# Side-chain replacements in a minibinder against S100-A10

## Starting design

The starting design is an 84-residue minibinder that lays two helices against protein S100-A10.

Target sequence: MVVPSELEKAMEIFLMCFHKYSGDKEYLTKGDLQKLMENEFPEFLKNQNDPLAVDKIMKDLDQCRDGRVNFHSYFSLLAGLTIACNDYYTRHMIPNKK

Starting binder sequence: SRLERLKKFLEMTQEAFTDHLNNRVRRLNEERAEEIAASDSEEEKEEIREAYDEEIAYVKEKAAEAEAEVSNKIIEEIEEEEAN

Folding the sequences together gives this model.
């Protein structure tokens, strides 16, 4: 039985998530990014406690300033979320709850 | 091939962390400039500079730590695939 690794499964999920919101155009507009963040990362978005959070994320990701977030830029968003998640675990999830 | 996909994934992963870090640092430098411009004293300006220097160093360290965790797992899979 050949089964993809957990890492390969995760990559496929991230790819499918990008295409769910980008559709055939293969980029995200700000509106697409808003829906993606609200539906897939609601707790992260809520923790920013900032009504302009998506605007700020869009400015970081829109390197060409054309209002379009390609997959490469989307993947840099995922890297940032991974960094934040890893940092949260090291700060707040101290293994010894005493 | 699986090997080619894993190598591409590693490259894309490393680029994603680099791009994120560069964007984060750029934003911190912009915020520092804004806070310094709003400051009334050189003592306060120096405190702002030091705080942002520490934050930038922290962000770089956490990005490197997270990237190593992800990249090492991809590298392990590449090495396993090359052994076959």
């Amino acid at each position: 039985m050949v089964v993809p690794s957990e890492l390969e499964k995760a990559m496929e999920i991230f790819l499918m998530c990008f295409h769910k919101y980008s559709g055939d155009k293969e980029y995200l507009t700000k509106g697409d990014l808003q829906k993606l963040m609200e539906n897939e990362f609601p707790e992260f978005l809520k923790n920013q406690n900032d009504p302009l959070a998506v605007d700020k994320i869009m400015k970081d990701l829109d390197q060409c300033r054309d209002g379009r977030v390609n997959f490469h830029s989307y993947f840099s968003l995922l890297a940032g979320l991974t960094i934040a998640c890893n940092d949260y675990y090291t700060r707040h999830m101290i293994p010894n709850k005493k | 091939s699986r090997l080619e996909r894993l190598k591409k994934f590693l490259e894309m992963t490393q680029e994603a962390f680099t791009d994120h870090l560069n964007n984060r640092v750029r934003r911190l430098n912009e915020e520092r400039a804004e806070e310094i411009a709003a400051s009334d004293s050189e003592e306060e300006k120096e405190e702002i500079r030091e705080a942002y220097d520490e934050e930038i160093a922290y962000v770089k360290e956490k990005a490197a730590e997270a990237e190593a965790e992800v990249s090492n797992k991809i590298i392990e899979e590449i090495e396993e695939e090359e052994a076959n």

On the binder's first helix, Phe9, Met12 and Ala16 gather around target Phe75, and Phe17 and His20 meet target Ile83. Arg2 and Arg27 form salt bridges with target Glu8 and Asp60, respectively. The second helix reaches target Asp87 through Tyr58 and Lys62, and target Leu7 through Ile74 and Glu77.

Nothing here was assayed: all structures and effects on binding are model predictions. Each design is built on and compared with the reference, the best design so far. Residues belong to the binder unless marked as the target's.

## Arg2Phe and Glu15Asp

With phenylalanine in place of Arg2 and aspartate in place of Glu15, predicted binding is severely impaired. No reliable pose emerges. Phenylalanine cannot keep the salt bridge to target Glu8, a plausible cost, although shortening Glu15 beside target His72 may also contribute.

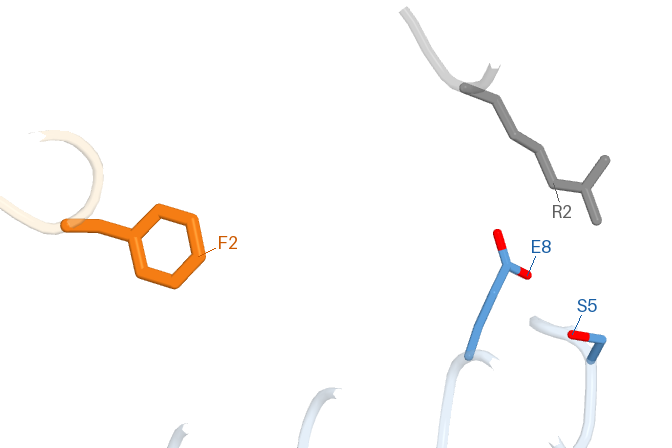
Phenylalanine in place of Arg2, overlaid on the reference pose near target Ser5 and Glu8, with the old side chain gray, the new one orange and target residues blue. In every panel, a dashed line is a polar contact in that particular model; the text counts only contacts that most of the models share.

## Ala16Gly and Lys62Ser

For glycine in place of Ala16 and serine in place of Lys62, the computed call is better. Position 16 now only grazes target Phe75, and position 62 gives up its salt bridge to target Asp87, while Met12 gains target His72. Smaller residues may let the helices settle more comfortably. This design becomes the reference.

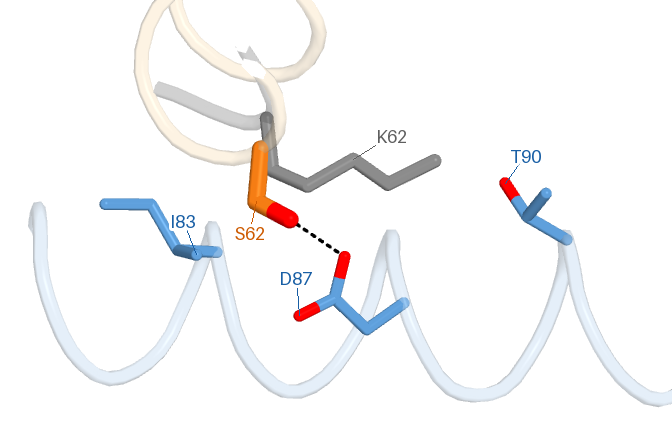
Serine in place of Lys62, with target Ile83, Asp87 and Thr90.

## Met12Asp and Glu69Ala

The predicted binding call for aspartate in place of Met12 and alanine in place of Glu69 is no change. Asp12 keeps target Phe75 but loses target Phe71 and His72, and Ala69 drops a marginal contact with target Asn86. The contacts do not explain why a charge is tolerated beside this aromatic patch. Neither replacement is kept.

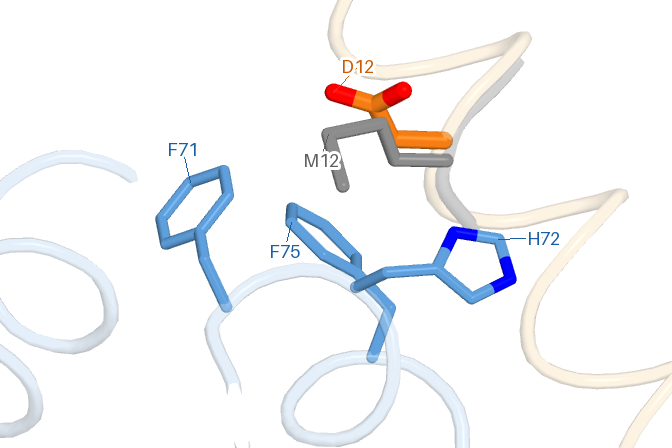
Aspartate in place of Met12, with target Phe71, His72 and Phe75.

## Arg27Leu and Glu31Asp

Modelled binding is impaired with leucine in place of Arg27 and aspartate in place of Glu31. Leu27 rests against target Lys59 and Asp60 but cannot form arginine's salt bridge, and Met12 loses target His72. Position 31 makes no lasting contact either way, so the missing charge pair is the likelier cause.

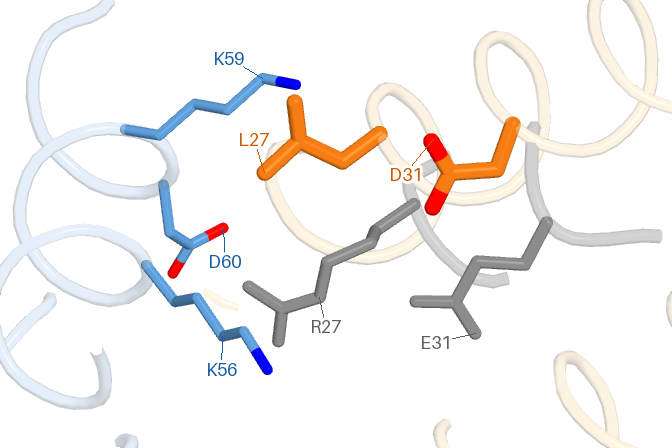
Leucine in place of Arg27 and aspartate in place of Glu31, with target Lys56, Lys59 and Asp60.

## Phe9Leu and Arg27Leu

Leucine in place of both Phe9 and Arg27 is predicted to be much worse. The model cannot place the binder with confidence. The pair removes a ring that lay against target Met11 and Phe75 as well as the bridge to target Asp60, and the two effects cannot be separated.

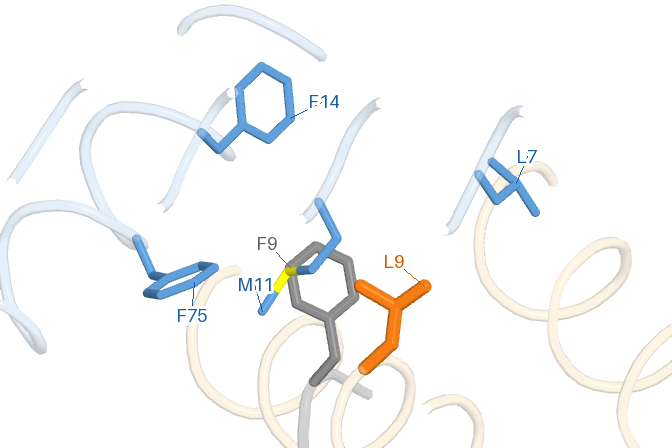
Leucine in place of Phe9, with target Leu7, Met11, Phe14 and Phe75.

## Glu15Met and Glu65Pro

The computed call for methionine in place of Glu15 and proline in place of Glu65 is a large loss. The pose becomes uncertain. The glutamates only brushed target His72 and Asn86, respectively. Proline lacks a backbone hydrogen-bond donor and may distort the second helix, though Met15 could share the responsibility.

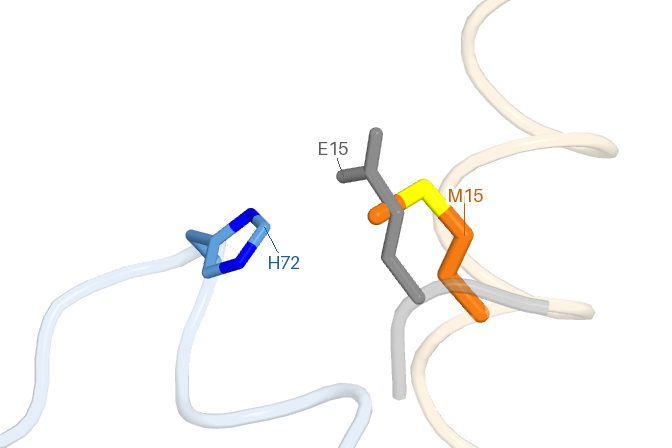
Methionine in place of Glu15, overlaid on the reference pose beside target His72.

## Arg27Leu and Ile74Phe

With leucine in place of Arg27 and phenylalanine in place of Ile74, predicted binding is impaired. Phe74 keeps target Leu7 and adds target Met11, but the Arg27 bridge to target Asp60 disappears. Other contacts shift, with Phe9 leaving target Phe75. The extra nonpolar packing apparently does not offset these losses.

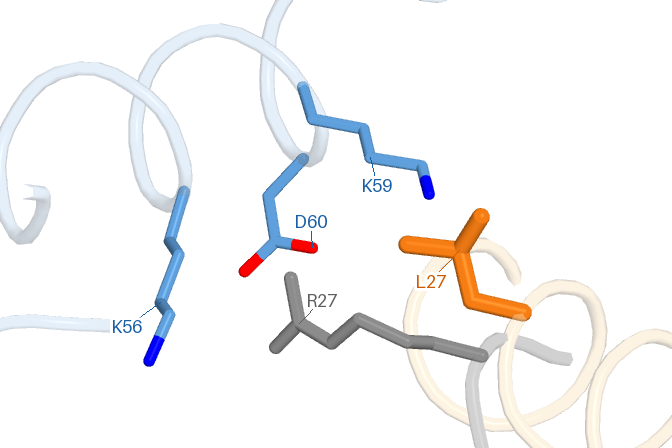
Leucine in place of Arg27, with target Lys56, Lys59 and Asp60.

## Ile74Phe and Glu81Ala

For phenylalanine in place of Ile74 and alanine in place of Glu81, the modelled call is better. Phe74 again spans target Leu7 and Met11, now with Arg27 intact. Position 81 has no stable contact before or after, so fuller coverage of this hydrophobic patch is the probable source. This design becomes the reference.

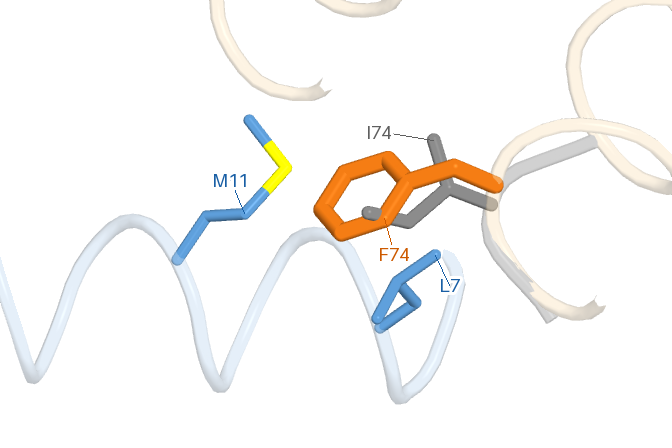
Phenylalanine in place of Ile74, with target Leu7 and Met11.

## Phe9Leu, Val59His and Glu69Gln

Leucine in place of Phe9, histidine in place of Val59 and glutamine in place of Glu69 together give a predicted gain. Leu9 holds target Met11 and Phe75 but releases target Leu15. His59 makes no lasting contact, and Gln69 grazes target Asn86.

Elsewhere, the Gly16 backbone gains a hydrogen bond to target Ser76, and His20 moves from target Ile83 toward target Ser76 and Ala79. This suggests a reseating of the first helix, which cannot be credited to one replacement. All three enter the reference.

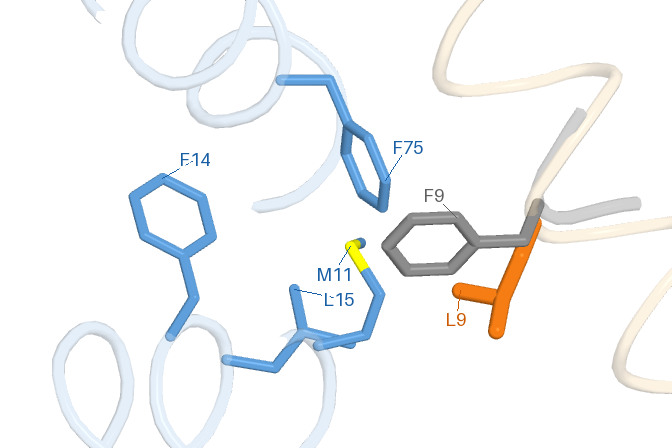
Leucine in place of Phe9, with target Met11, Phe14, Leu15 and Phe75.

## Lys7Arg and Arg27Leu

Computed binding is severely impaired with arginine in place of Lys7 and leucine in place of Arg27. Position 7 stays off the interface. Leu27 retains only target Lys59, Asn23 and Arg24 stop packing against target Asp60, and Gly16 loses its hydrogen bond. Arg27 appears to anchor this region despite the nearby positive charge of target Lys56.

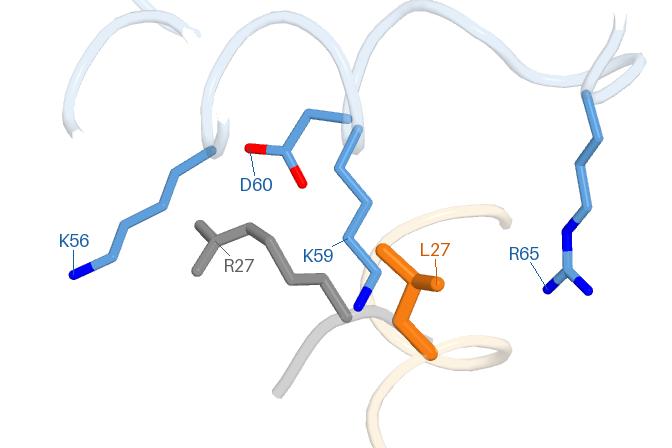
Leucine in place of Arg27, with target Lys56, Lys59, Asp60 and Arg65.

## Leu6Gly and Glu15Asp

For glycine in place of Leu6 and aspartate in place of Glu15, the predicted call is much worse. No dependable pose is found. In the reference, Leu6 lies against target Glu8 and Glu15 hydrogen-bonds to target His72. Glycine removes that packing and may loosen the helix, while aspartate may be too short for the bond.

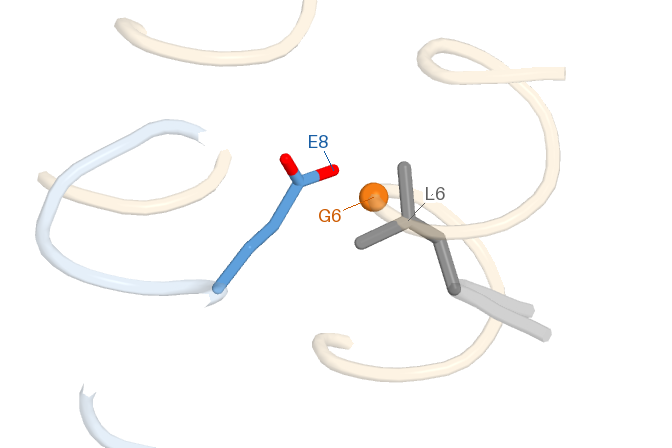
Glycine in place of Leu6, with target Glu8.

## Leu6Met and Arg27Glu

The modelled binding call for methionine in place of Leu6 and glutamate in place of Arg27 is a large loss. The binder's placement is unresolved. Methionine is a conservative substitute beside target Glu8, so suspicion falls on Glu27, which would repel target Asp60 where arginine attracted it.

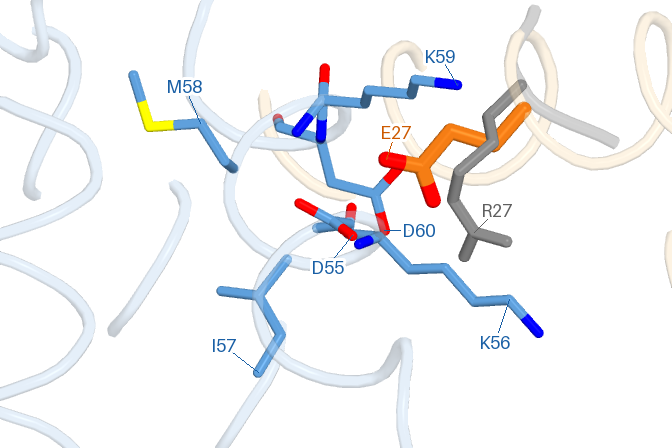
Glutamate in place of Arg27, overlaid on the reference pose near target Lys56, Lys59 and Asp60.

## Lys7Arg and Leu21Val

Predicted binding is improved with arginine in place of Lys7 and valine in place of Leu21. Neither position holds a target contact, and Arg5 loses a salt bridge to target Glu8, so the contacts leave the gain unexplained. The result does point to Leu27 as the liability in the earlier Arg7 design. Both replacements enter the reference.

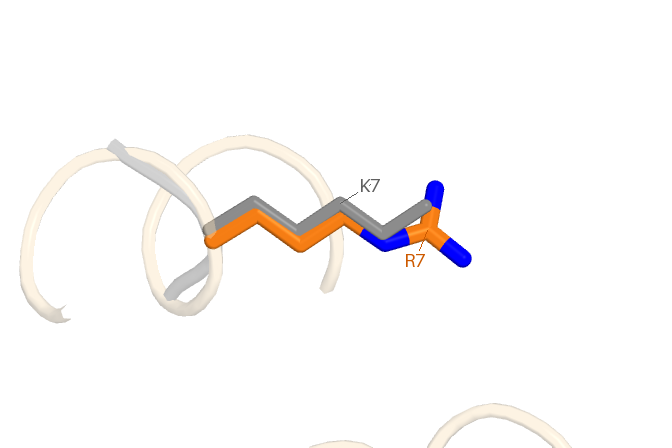
Arginine in place of Lys7, with no target residue near enough to draw.

## Thr13Phe and Arg26Gln

Phenylalanine in place of Thr13 and glutamine in place of Arg26 are computed to be much worse. Phe13 presses on target Met11, Phe75 and Leu78, which threonine only skimmed. Gln26 abandons arginine's hydrogen bonds to the backbone of target Asp62 and Gln63, and Gly16 loses target Ser76. The ring may wedge the helix outward, the loop contacts may be needed, or both.

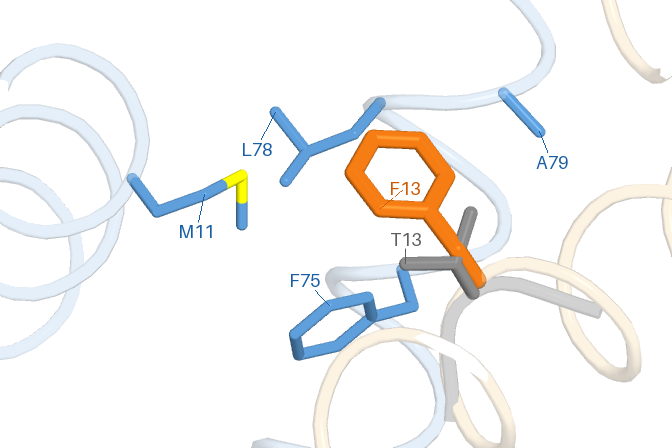
Phenylalanine in place of Thr13, with target Met11, Phe75, Leu78 and Ala79.

## Arg2His, Leu6Asn and Ala66Phe

The predicted call for histidine in place of Arg2, asparagine in place of Leu6 and phenylalanine in place of Ala66 is a large loss. No trustworthy pose results. The first two alter residues that held target Glu8. The third puts a ring where alanine already fits against target Thr82, Ile83 and Asn86. Any of them could be responsible.

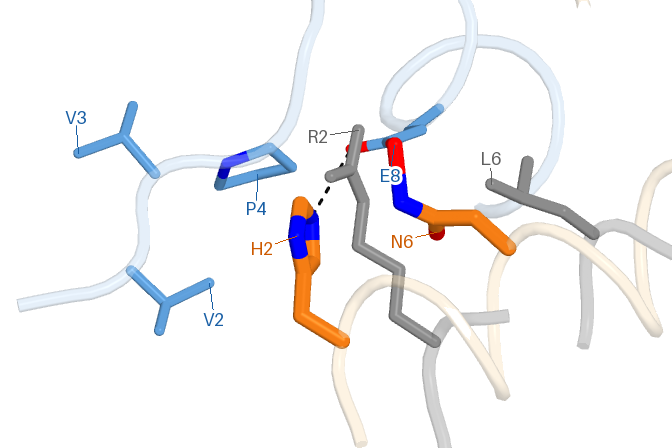
Histidine in place of Arg2 and asparagine in place of Leu6, with target Val2, Val3, Pro4 and Glu8.

## Leu9Phe and Phe74Ile

Modelled binding is severely impaired with phenylalanine in place of Leu9 and isoleucine in place of Phe74, both reversions to the starting residues. Phe9 gains target Met11 as position 74 loses it, and Gly16 and His20 both part from target Ser76. The first helix seems to sit better when position 74 supplies the ring.

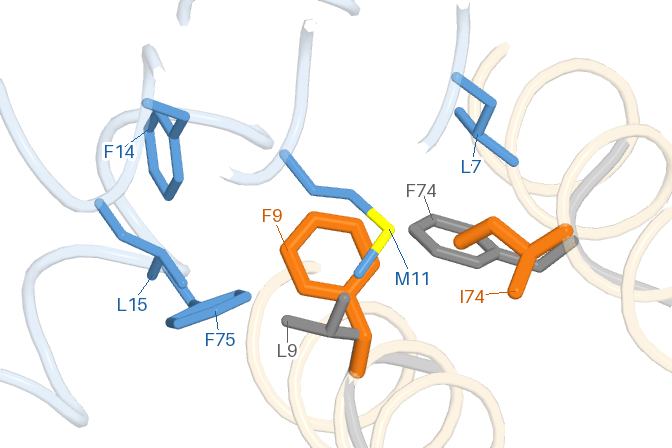
Phenylalanine in place of Leu9 and isoleucine in place of Phe74, with target Leu7, Met11, Phe14, Leu15 and Phe75.

## Final design and target preferences

The best design is the reference that gained Arg7 and Val21. It also carries Leu9, Gly16, His59, Ser62, Gln69, Phe74 and Ala81. Its interface is modelled with confidence, and its predicted binding is far better than that of the starting design.

Final binder sequence: SRLERLRKLLEMTQEGFTDHVNNRVRRLNEERAEEIAASDSEEEKEEIREAYDEEIAYHKESAAEAEAQVSNKFIEEIEEAEAN

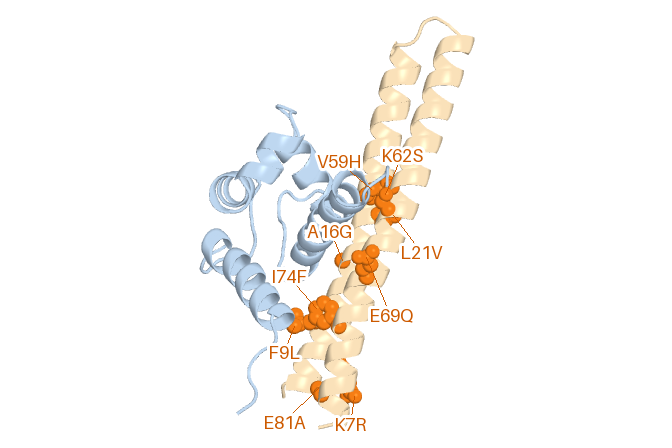
The final complex, with the target pale blue, the binder pale orange and side chains that differ from the start as orange spheres.

The predictions favor a close-fitting nonpolar center: Phe74 over target Leu7 and Met11, Leu9 against target Phe75, and Phe17 on target Ala79, Thr82 and Ile83. Met12 also packs here but appears replaceable. Small residues suit positions 16, 62 and 66, with the Gly16 backbone and His20 bonding to target Ser76 and Ser62 to target Asp87.

Around this center, the predictions favor arginines. The best supported is Arg27, paired with target Asp60, since every design that replaces it fares worse. Arg26 at the target's Asp62–Gln63 loop, Arg2 and Leu6 at target Glu8, and Glu15 at target His72 also appear worth keeping, although none is tested alone. With the same caveat, the predictions disfavor bulky rings at positions 13 and 66, proline within the second helix, and a leucine or negative charge facing target Asp60.